The target is the protein with UniProt accession Q0ATU2: MLDKKARIRTSREYRNVFEKGKRLSGRFLIIYYVENALDNNRFGFITNKKIGMAVIRNRIKRQLRAIVREYQGQVKNKHDIVLVARAGIGKSSFEGMEKDYIAIMKKAGLFARNANKID

The starting antibody Fv, numbered sequentially along each chain, with H: and L: marking its heavy and light residues and target residues left unprefixed, is: VH: QVQLVQSGAEVKKPGSSVKVSCKASGYTFTSYYMHWVRQAPGQGLEWIGYINPSTGYTRYNQKFKDKATITADESTNTAYMELSSLRSEDTAVYYCARGDEWYSDFDYWGQGTLVTVSS VL: DIQMTQSPSTLSASVGDRVTITCSASSSIGYMHWYQQKPGKAPKLLIYDASYLESGVPARFSGSGSGTEFTLTISSLQPDDFATYYCQQYNSYPLTFGQGTKVEVK

Predicted complex (target, then binder):
């Protein structure tokens, strides 16, 4: 589970990312990201009813949190990052989600200079 | 019964301004973004910008940044778009459209407002 | 800006025909939306995220594709389907539409 200070928590924090940040779409995910004024990164996770029932949405959130936790040490600091699950994500595998996350984060330039360790 | 009802057609002279209204009903006004899209006669669709009615935050297509001003009034569930310094090439049908925050899919549209700019 | 290019610009077809419209993005966008517009009317959302039918849209409409190439298919054209169709990307701002494909009576 992500550390408490690495979580986006309030509606205002989420809105700041959506309204002031950049957006990139992947196969299963959309990311929104913006620089923050902190010394750390914060992550948020959005699943909505286009994905399916609450059980499915909660499972997807847990899987995305696990993926983010695995790679969080590779992410450039001082960013608020929101992962939005796309409608088709329920049919993906964990490995498919993970691959998509890596690709999007590389495209966004959000992985640190030693990002080739991830390949 | 989501409805977006726009103000009536306008005929304007070059150099004047116009303010188009879009009154929303049948949903929580602040839960969706309101977008503006134009269609010149015989032409396709062109995105102008949006407002988040809950915060007042706006984003514009750079092409329209100095032309359009988008506002919203929460108390009347009404969005507005003002076009300034009108020129003949601003002649078009202007639509408001409700957009999902995450997908920017426009599931409900106003009926359109024809703005004609002629000498 | 991401340019969306539709093909063909105009398509003549008869009731019962299978109709295919394509939309190409100038760079990889992931997914996109399709709209139908009839003369004098506002556009209507048909398909979101390339392949998901909006509520109330007939099952003869389908969409596919990802990345840069997308297809809208009408399996058996009906009189109600003569209209102009637009694709729309949402990968980056500004949001952009294709130039439109008019499906008209042969």
């Amino acid at each position: 589970m992500l550390d408490k200070k690495a979580r986006i928590r309030t509606s205002r924090e989420y809105r700041n990312v959506f309204e002031k940040g950049k957006r990139l779409s992947g196969r299963f995910l959309i990311i929104y990201y913006v620089e923050n004024a902190l010394d750390n990164n914060r992550f948020g996770f959005i699943t909505n009813k286009k994905i399916g029932m609450a059980v499915i949405r909660n499972r997807i959130k847990r899987q995305l949190r696990a993926i983010v936790r695995e790679y969080q040490g590779q992410v450039k600091n001082k960013h608020d990052i929101v992962l939005v699950a796309r409608a088709g994500i329920g049919k993906s595998s964990f490995e498919g989600m993970e691959k998509d996350y890596i690709a999007i984060m590389k495209k966004a330039g959000l992985f640190a200079r030693n990002a080739n360790k991830i390949d | 019964q989501v409805q977006l009802v726009q103000s009536g057609a306008e005929v304007k002279k070059p150099g004047s301004s116009v303010k188009v209204s879009c009154k929303a009903s049948g949903y929580t006004f602040t839960s969706y973004y309101m977008h503006w899209v134009r269609q010149a006669p015989g032409q396709g669709l062109e995105w102008i910008g949006y407002i988040n009615p809950s915060t007042g935050y706006t984003r514009y297509n750079q092409k329209f940044k100095d032309k359009a001003t988008i506002t919203a009034d929460e108390s009347t569930n009404t969005a507005y778009m003002e076009l300034s310094s009108l020129r003949s090439e601003d002649t078009a049908v202007y639509y408001c459209a409700r957009g999902d925050e995450w997908y920017s899919d426009f599931d409900y549209w106003g009926q359109g407002t024809l703005v004609t700019v002629s000498s | 800006d991401i340019q969306m290019t539709q093909s063909p610009s105009t398509l003549s077809a008869s009731v019962g025909d299978r109709v295919t419209i394509t939309c190409s993005a100038s760079s990889s966008i992931g997914y996109m939306h399709w709209y139908q517009q009839k003369p004098g009317k506002a556009p209507k959302l048909l398909i979101y995220d390339a392949s998901y039918l909006e509520s109330g849209v007939p099952a003869r409409f389908s969409g596919s594709g990802s990345g840069t190439e997308f297809t809208l298919t009408i399996s058996s054209l009906q009189p109600d389907d003569f209209a102009t169709y637009y694709c729309q990307q949402y990968n980056s701002y500004p949001l952009t539409f294709g130039q439109g494909t008019k499906v008209e009576v042969k």

Every structure here is computed, and every statement about binding is inferred from those structures rather than measured.

The first design carries L:G30Y/L:Y52S and, by the model, is just as unlikely to bind as the start. The edits add an aromatic ring to CDR-L1 and take one from CDR-L2. Neither antibody settles into a reliable position on the target, so there are no contacts to compare, and the start remains the parent sequence.

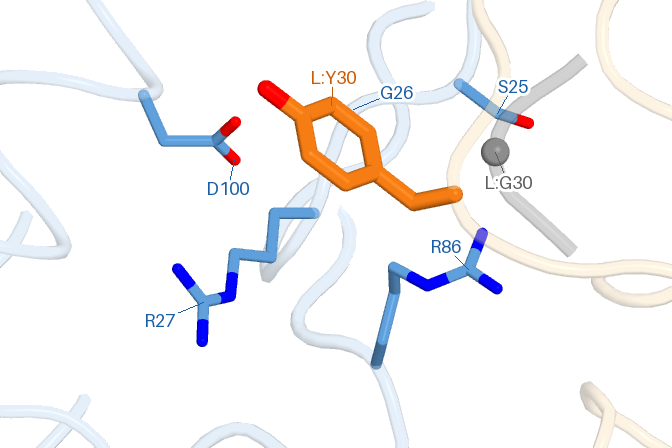
L:G30Y is shown with S25, G26, R27, R86 and D100, with the old side chain in gray, the new one in orange and target residues in blue. In every panel, a dashed line is a polar contact in that particular model; some don't hold up in repeat predictions, and the text doesn't count them.

H:Y103I/L:N91D leaves the predicted chance of binding equally poor. A branched aliphatic side chain replaces a ring in CDR-H3 and CDR-L3 gains a negative charge, but the model still cannot place the antibody with confidence. Neither edit is kept.

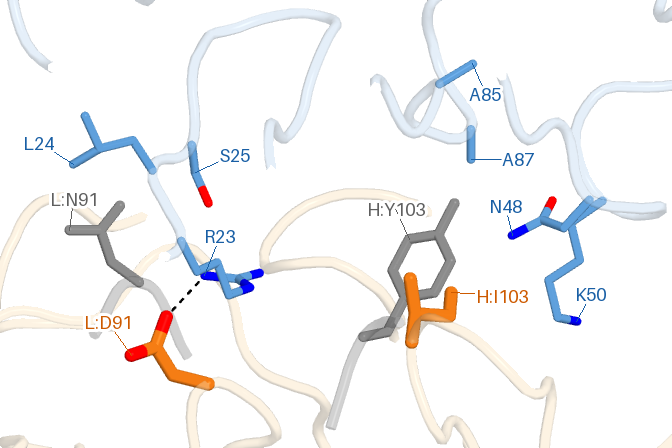
H:Y103I/L:N91D is shown with target residues including R23, S25, N48, K50 and A85.

With H:D105Y/H:F106M, the model finds the antibody far more likely to bind. A defined complex appears, in which H:Y105 lies against K50 and H:M106 makes no lasting contact with the target. An aspartate might seem the natural partner for a lysine, but lysine also has a long hydrocarbon stem on which a ring can rest. That makes the tyrosine a plausible contributor, although the methionine could help by reshaping the base of CDR-H3, and this design cannot separate them. It becomes the parent sequence.

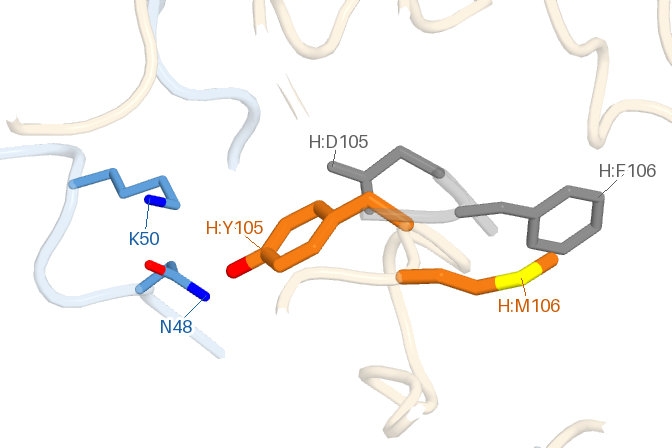
H:D105Y/H:F106M is shown with the target's N48 and K50.

The next design, H:S54E/H:W102V/L:G30Y/L:Y52T/L:Y90Q, is predicted to be far less likely to bind. In the parent sequence, H:W102 sits among Y14, F18, Y32, I46, V82 and V84, with its backbone hydrogen-bonded to Y32. Valine is probably too small to cover that hydrophobic patch. The edits also remove L:Y52, which rests on A87 and G88 and hydrogen-bonds to the G88 backbone, and the ring of L:Y90, which lies along R23. H:S54 only grazes R15, as L:G30 does S25 and R86. The defined complex is lost, no single edit can be blamed, and all are dropped.

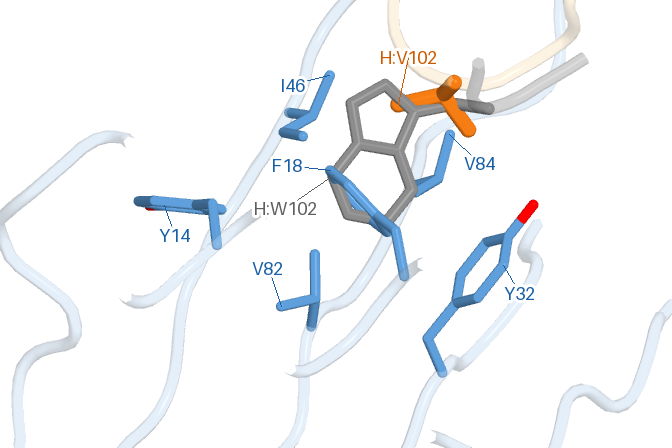
H:W102V is shown among target residues Y14, F18, Y32, I46, V82 and V84.

H:T55H/H:W102L/L:Y90I makes binding much less likely in the model, which no longer finds a dependable docking position. H:T55 has little to lose, as it only brushes E19, though histidine could crowd that spot. Leucine and isoleucine keep the other positions hydrophobic, but lack the flat faces that H:W102 offers the patch around F18 and L:Y90 offers R23. Size and shape therefore seem to matter at one or both sites. The parent sequence stands.

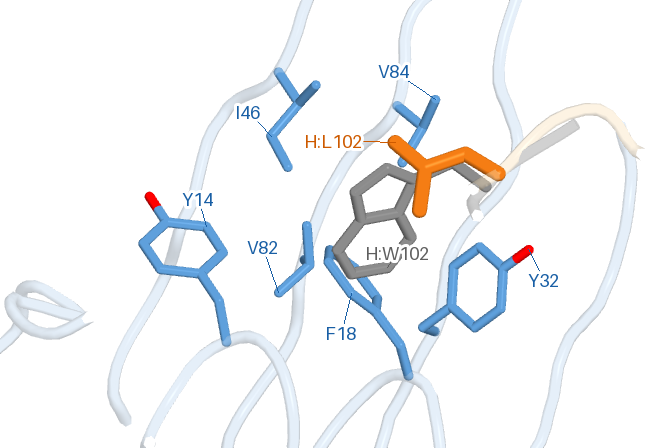
H:W102L is shown with Y14, F18, Y32, I46, V82 and V84 of the target.

Combining H:G99S/H:S104G/H:Y108V/L:G30S/L:S92D gives a design that the model considers far more likely to bind. Where L:G30 only skims S25 and R86, L:S30 hydrogen-bonds to R86 through its backbone. The other edits do little directly: H:S99, H:G104 and H:V108 have no persistent target contact, the faint touch of H:S104 on R23 is gone, and L:D92 stays at the fringe of R23 without forming a salt bridge.

Unedited residues gain more. The H:S31 backbone now hydrogen-bonds to R15, H:Y33 leans on R15, and H:Y103 reaches I46. This suggests that the loops seat better as a group, though the credit cannot be assigned to one edit. All of them pass into the new parent sequence.

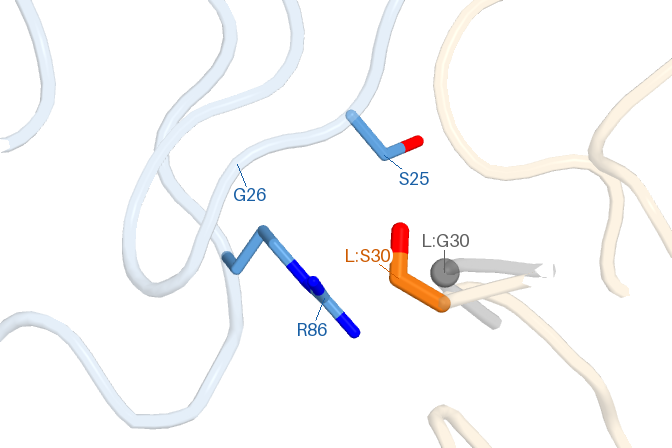
L:G30S is shown with target residues S25, G26 and R86.

After H:E101N/L:Y48W, predicted binding is far less likely. H:E101 forms a salt bridge with R15 and rests against F18, and the shorter, neutral asparagine cannot supply that charge pair. The framework residue L:Y48 fits against K50 and A87, where tryptophan may be too bulky. Either change could explain why the antibody loses its defined placement, and both are discarded.

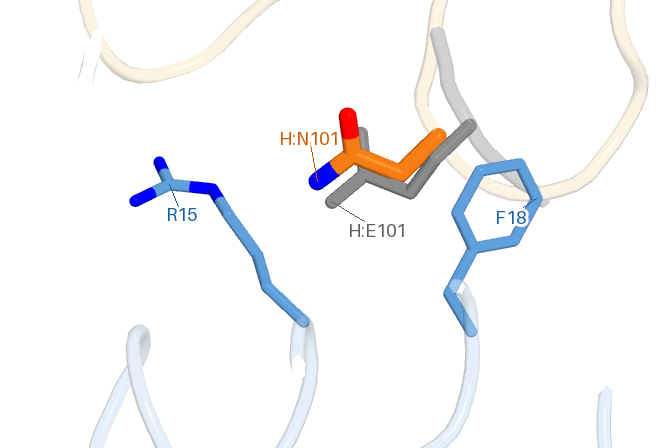
H:E101N is shown with the target's R15 and F18.

The single edit H:Y105T leaves the antibody much less likely to bind, by the model. Threonine does not hold the contact that tyrosine makes with K50, and the effects spread. H:S31 loses its backbone hydrogen bond to R15, and H:Y33 comes away from R15 and F18. New contacts from H:N52 and H:T55 to E19, and from H:E101 to R15, do not compensate. Here the loss can be assigned to one position, and the ring on K50 appears to help set how the whole heavy chain sits. The parent sequence keeps H:Y105.

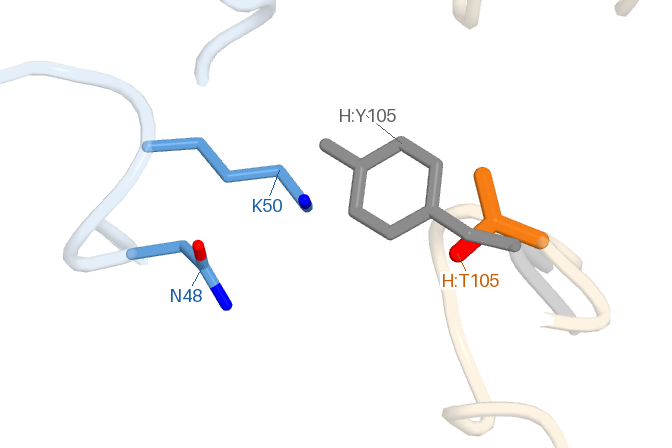
H:Y105T is shown with target residues N48 and K50.

The model judges H:S99T/H:Y103F more likely to bind than the parent sequence. H:Y103 lies against I46, N48, V84 and A85 and hydrogen-bonds to the A85 backbone. Phenylalanine gives up A85, keeps the rest and adds T47, so the hydroxyl looks dispensable. Neither H:S99 nor H:T99 makes steady contact with the target, but a β-branched residue could brace the loop from within. The gain may come from either edit, and both are carried forward.

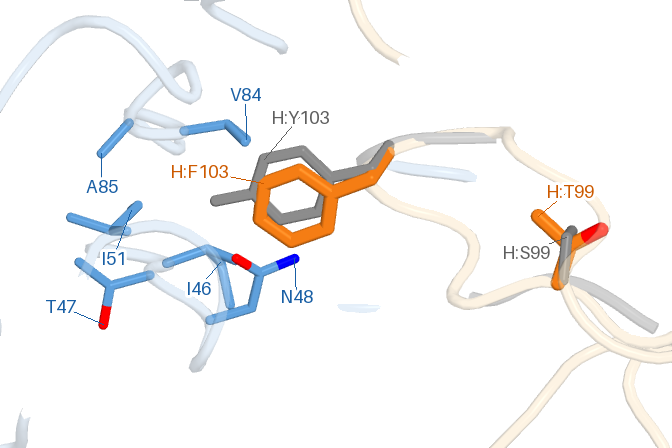
H:S99T/H:Y103F is shown with the target's I46, T47, N48, I51, V84 and A85.

For H:W102F/H:F103K, the modelled likelihood of binding falls sharply, and no reliable complex forms. Phenylalanine keeps H:102 aromatic but offers less surface than the indole to the patch around F18, Y32 and V82. Lysine at H:103 puts a charge where a ring covers I46 and V84, and may also be repelled by K50. Every design that replaces H:W102 loses the complex, though each carries other edits too. The parent sequence is unchanged.

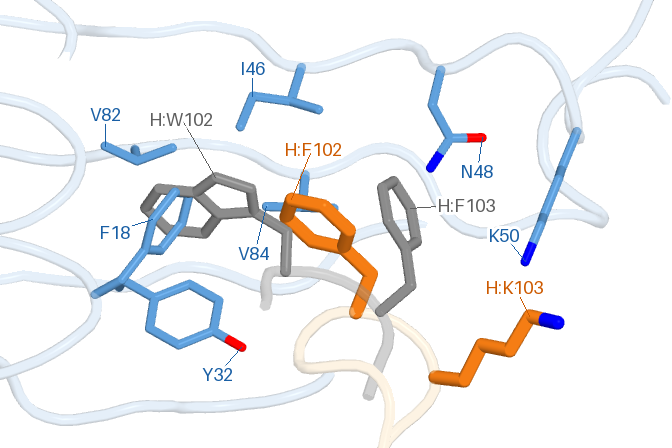
H:W102F/H:F103K is shown with target residues F18, Y32, I46, N48, K50, V82 and V84.

H:Y33W/H:F103Y is far less likely to bind, according to the model. H:Y33 fits against R15, F18 and E19 and hydrogen-bonds to E19, whereas tryptophan there barely reaches F18. The backbone hydrogen bonds from H:T30 and H:S31 to R15 also disappear, as does the packing of H:Y50 on F18. H:Y103 remains well seated and bonds to the backbones of I46 and A85. Since tyrosine has already served at that position in a parent sequence, the likelier cause is the larger H:W33 displacing CDR-H1 from the target helix. The design is set aside.

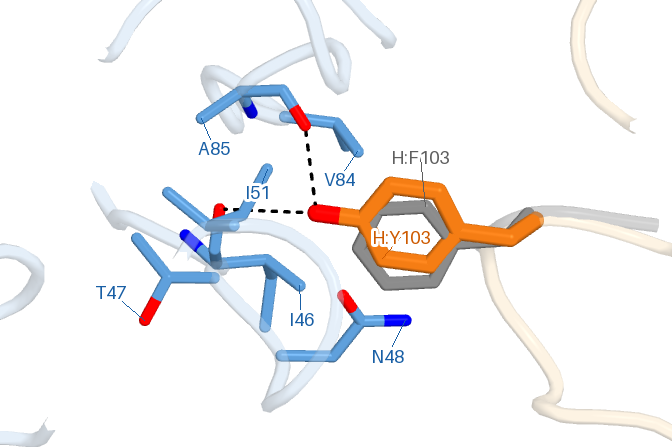
H:F103Y is shown with I46, T47, N48, I51, V84 and A85 of the target.

With H:T30D/H:F103Y, the design is about as likely to bind as the parent sequence in the model's view. H:D30 makes the same backbone hydrogen bond to R15 as H:T30, which needs no particular side chain, and its charge produces no salt bridge. H:Y103 keeps the phenylalanine's packing and adds hydrogen bonds to the I46 and A85 backbones. These may only repay the cost of taking a hydroxyl out of water. Neither edit is adopted.

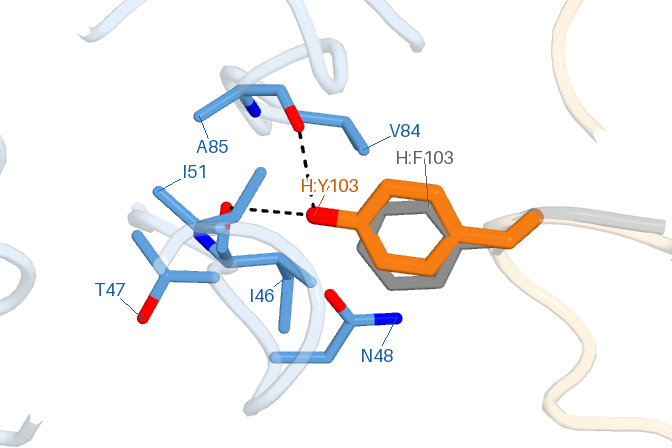
H:F103Y is shown alongside target residues I46, T47, N48, I51, V84 and A85.

H:Y57T/H:F103Y comes out slightly more likely to bind in the prediction. In CDR-H2, H:T57 keeps the contact with E19 and gives up the one H:Y57 makes with K20. H:Y103 still covers I46, N48 and V84, trading T47 for a hydrogen bond to the A85 backbone. The contacts do not clearly explain the small gain, but this design becomes the parent sequence.

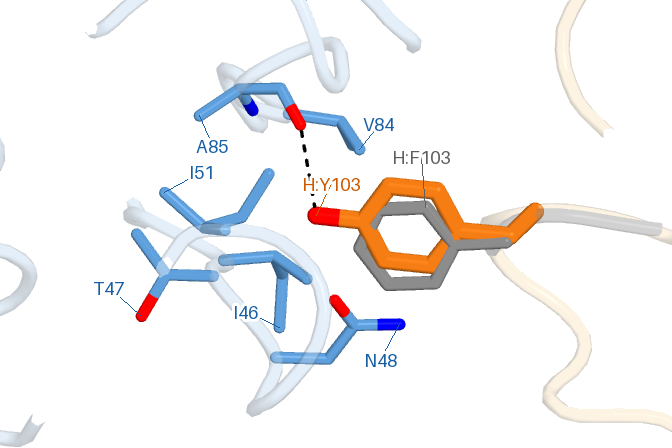
H:F103Y is shown among the target's I46, T47, N48, I51, V84 and A85.

H:T57Y/L:E54D makes little difference to how likely the model finds binding. H:Y57 rests on E19, as threonine does, and adds a hydrogen bond to its backbone. L:D54 preserves the salt bridge to K50 despite its shorter reach. Elsewhere, H:Y103 gains contact with T47 and a bond to the I46 backbone, while H:W102 loses its backbone bond to Y32. These small exchanges may cancel, and the parent sequence stays.

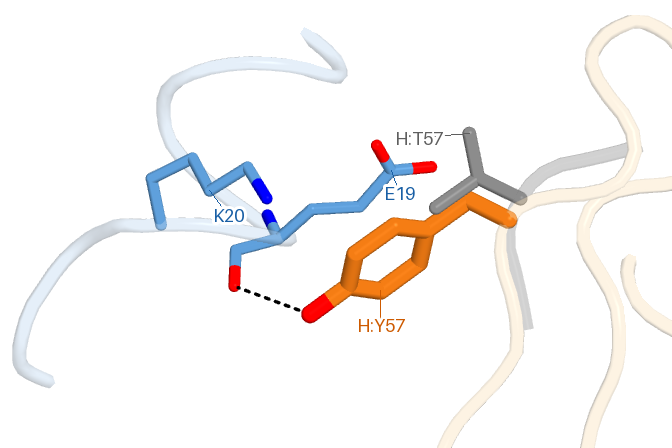
H:T57Y is shown with target residues E19 and K20.

H:T57Y/L:D92E is, by the model, neither appreciably more nor less likely to bind. The tyrosine extends the contact from E19 to K20, and L:E92, although longer than aspartate, still only grazes R23. H:Y103 gains packing on A85, and L:N91 loses its backbone hydrogen bond to R23. Both edited positions look tolerant of these swaps, and the edits are not kept.

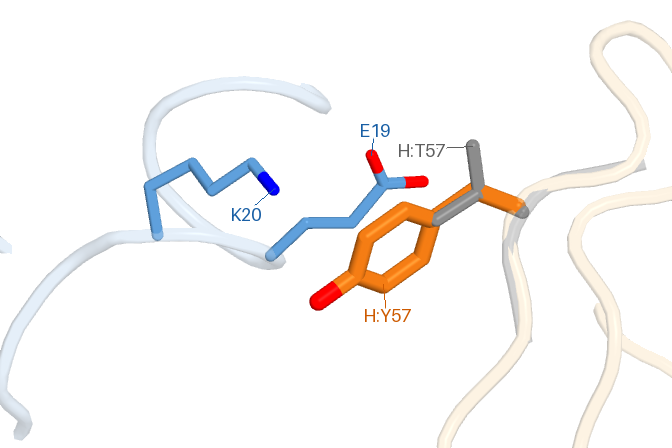
H:T57Y is shown beside the target's E19 and K20.

The best design overall is the one produced by H:Y57T/H:F103Y. It differs from the start by H:Y57T/H:G99T/H:S104G/H:D105Y/H:F106M/H:Y108V/L:G30S/L:S92D, and the model places it confidently and finds it far more likely to bind than the start.

Its sequence is: VH: QVQLVQSGAEVKKPGSSVKVSCKASGYTFTSYYMHWVRQAPGQGLEWIGYINPSTGTTRYNQKFKDKATITADESTNTAYMELSSLRSEDTAVYYCARTDEWYGYMDVWGQGTLVTVSS VL: DIQMTQSPSTLSASVGDRVTITCSASSSISYMHWYQQKPGKAPKLLIYDASYLESGVPARFSGSGSGTEFTLTISSLQPDDFATYYCQQYNDYPLTFGQGTKVEVK

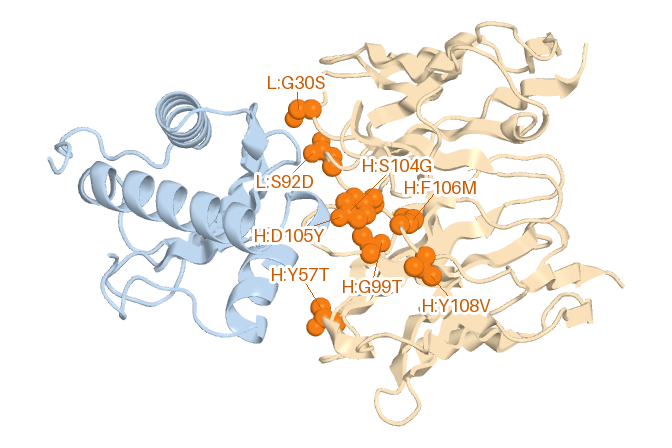
The whole final complex is shown with the target in pale blue, the binder in pale orange and the side chains that differ from the start as orange spheres.

Against this target, the predictions favor an aromatic CDR-H3: tryptophan at H:102 for the hydrophobic patch of Y14, F18, Y32, I46, V82 and V84, tyrosine or phenylalanine at H:103 over I46, N48 and V84, and tyrosine at H:105 against K50. Only the last is supported by an isolated edit.

Around that core, the favored designs meet the target's basic residues with acids, pairing H:E101 with R15, L:D49 with R86, and glutamate or aspartate at L:54 with K50. They also keep tyrosines at the rim, with H:Y33 on the helix bearing R15, F18 and E19, L:Y48 and L:Y52 by A87, and L:Y90 on R23. H:T99, H:G104, H:M106, H:V108, L:S30 and L:D92 belong to favorable combinations, although their separate contributions are unknown, while H:30, H:57 and L:92 appear to allow some variation.

The predictions argue against shrinking H:Y105 and, from combined edits, against shrinking H:W102, putting a positive charge at H:103, neutralizing H:E101, removing the rings at L:52 and L:90, or enlarging H:Y33 or L:Y48 to tryptophan.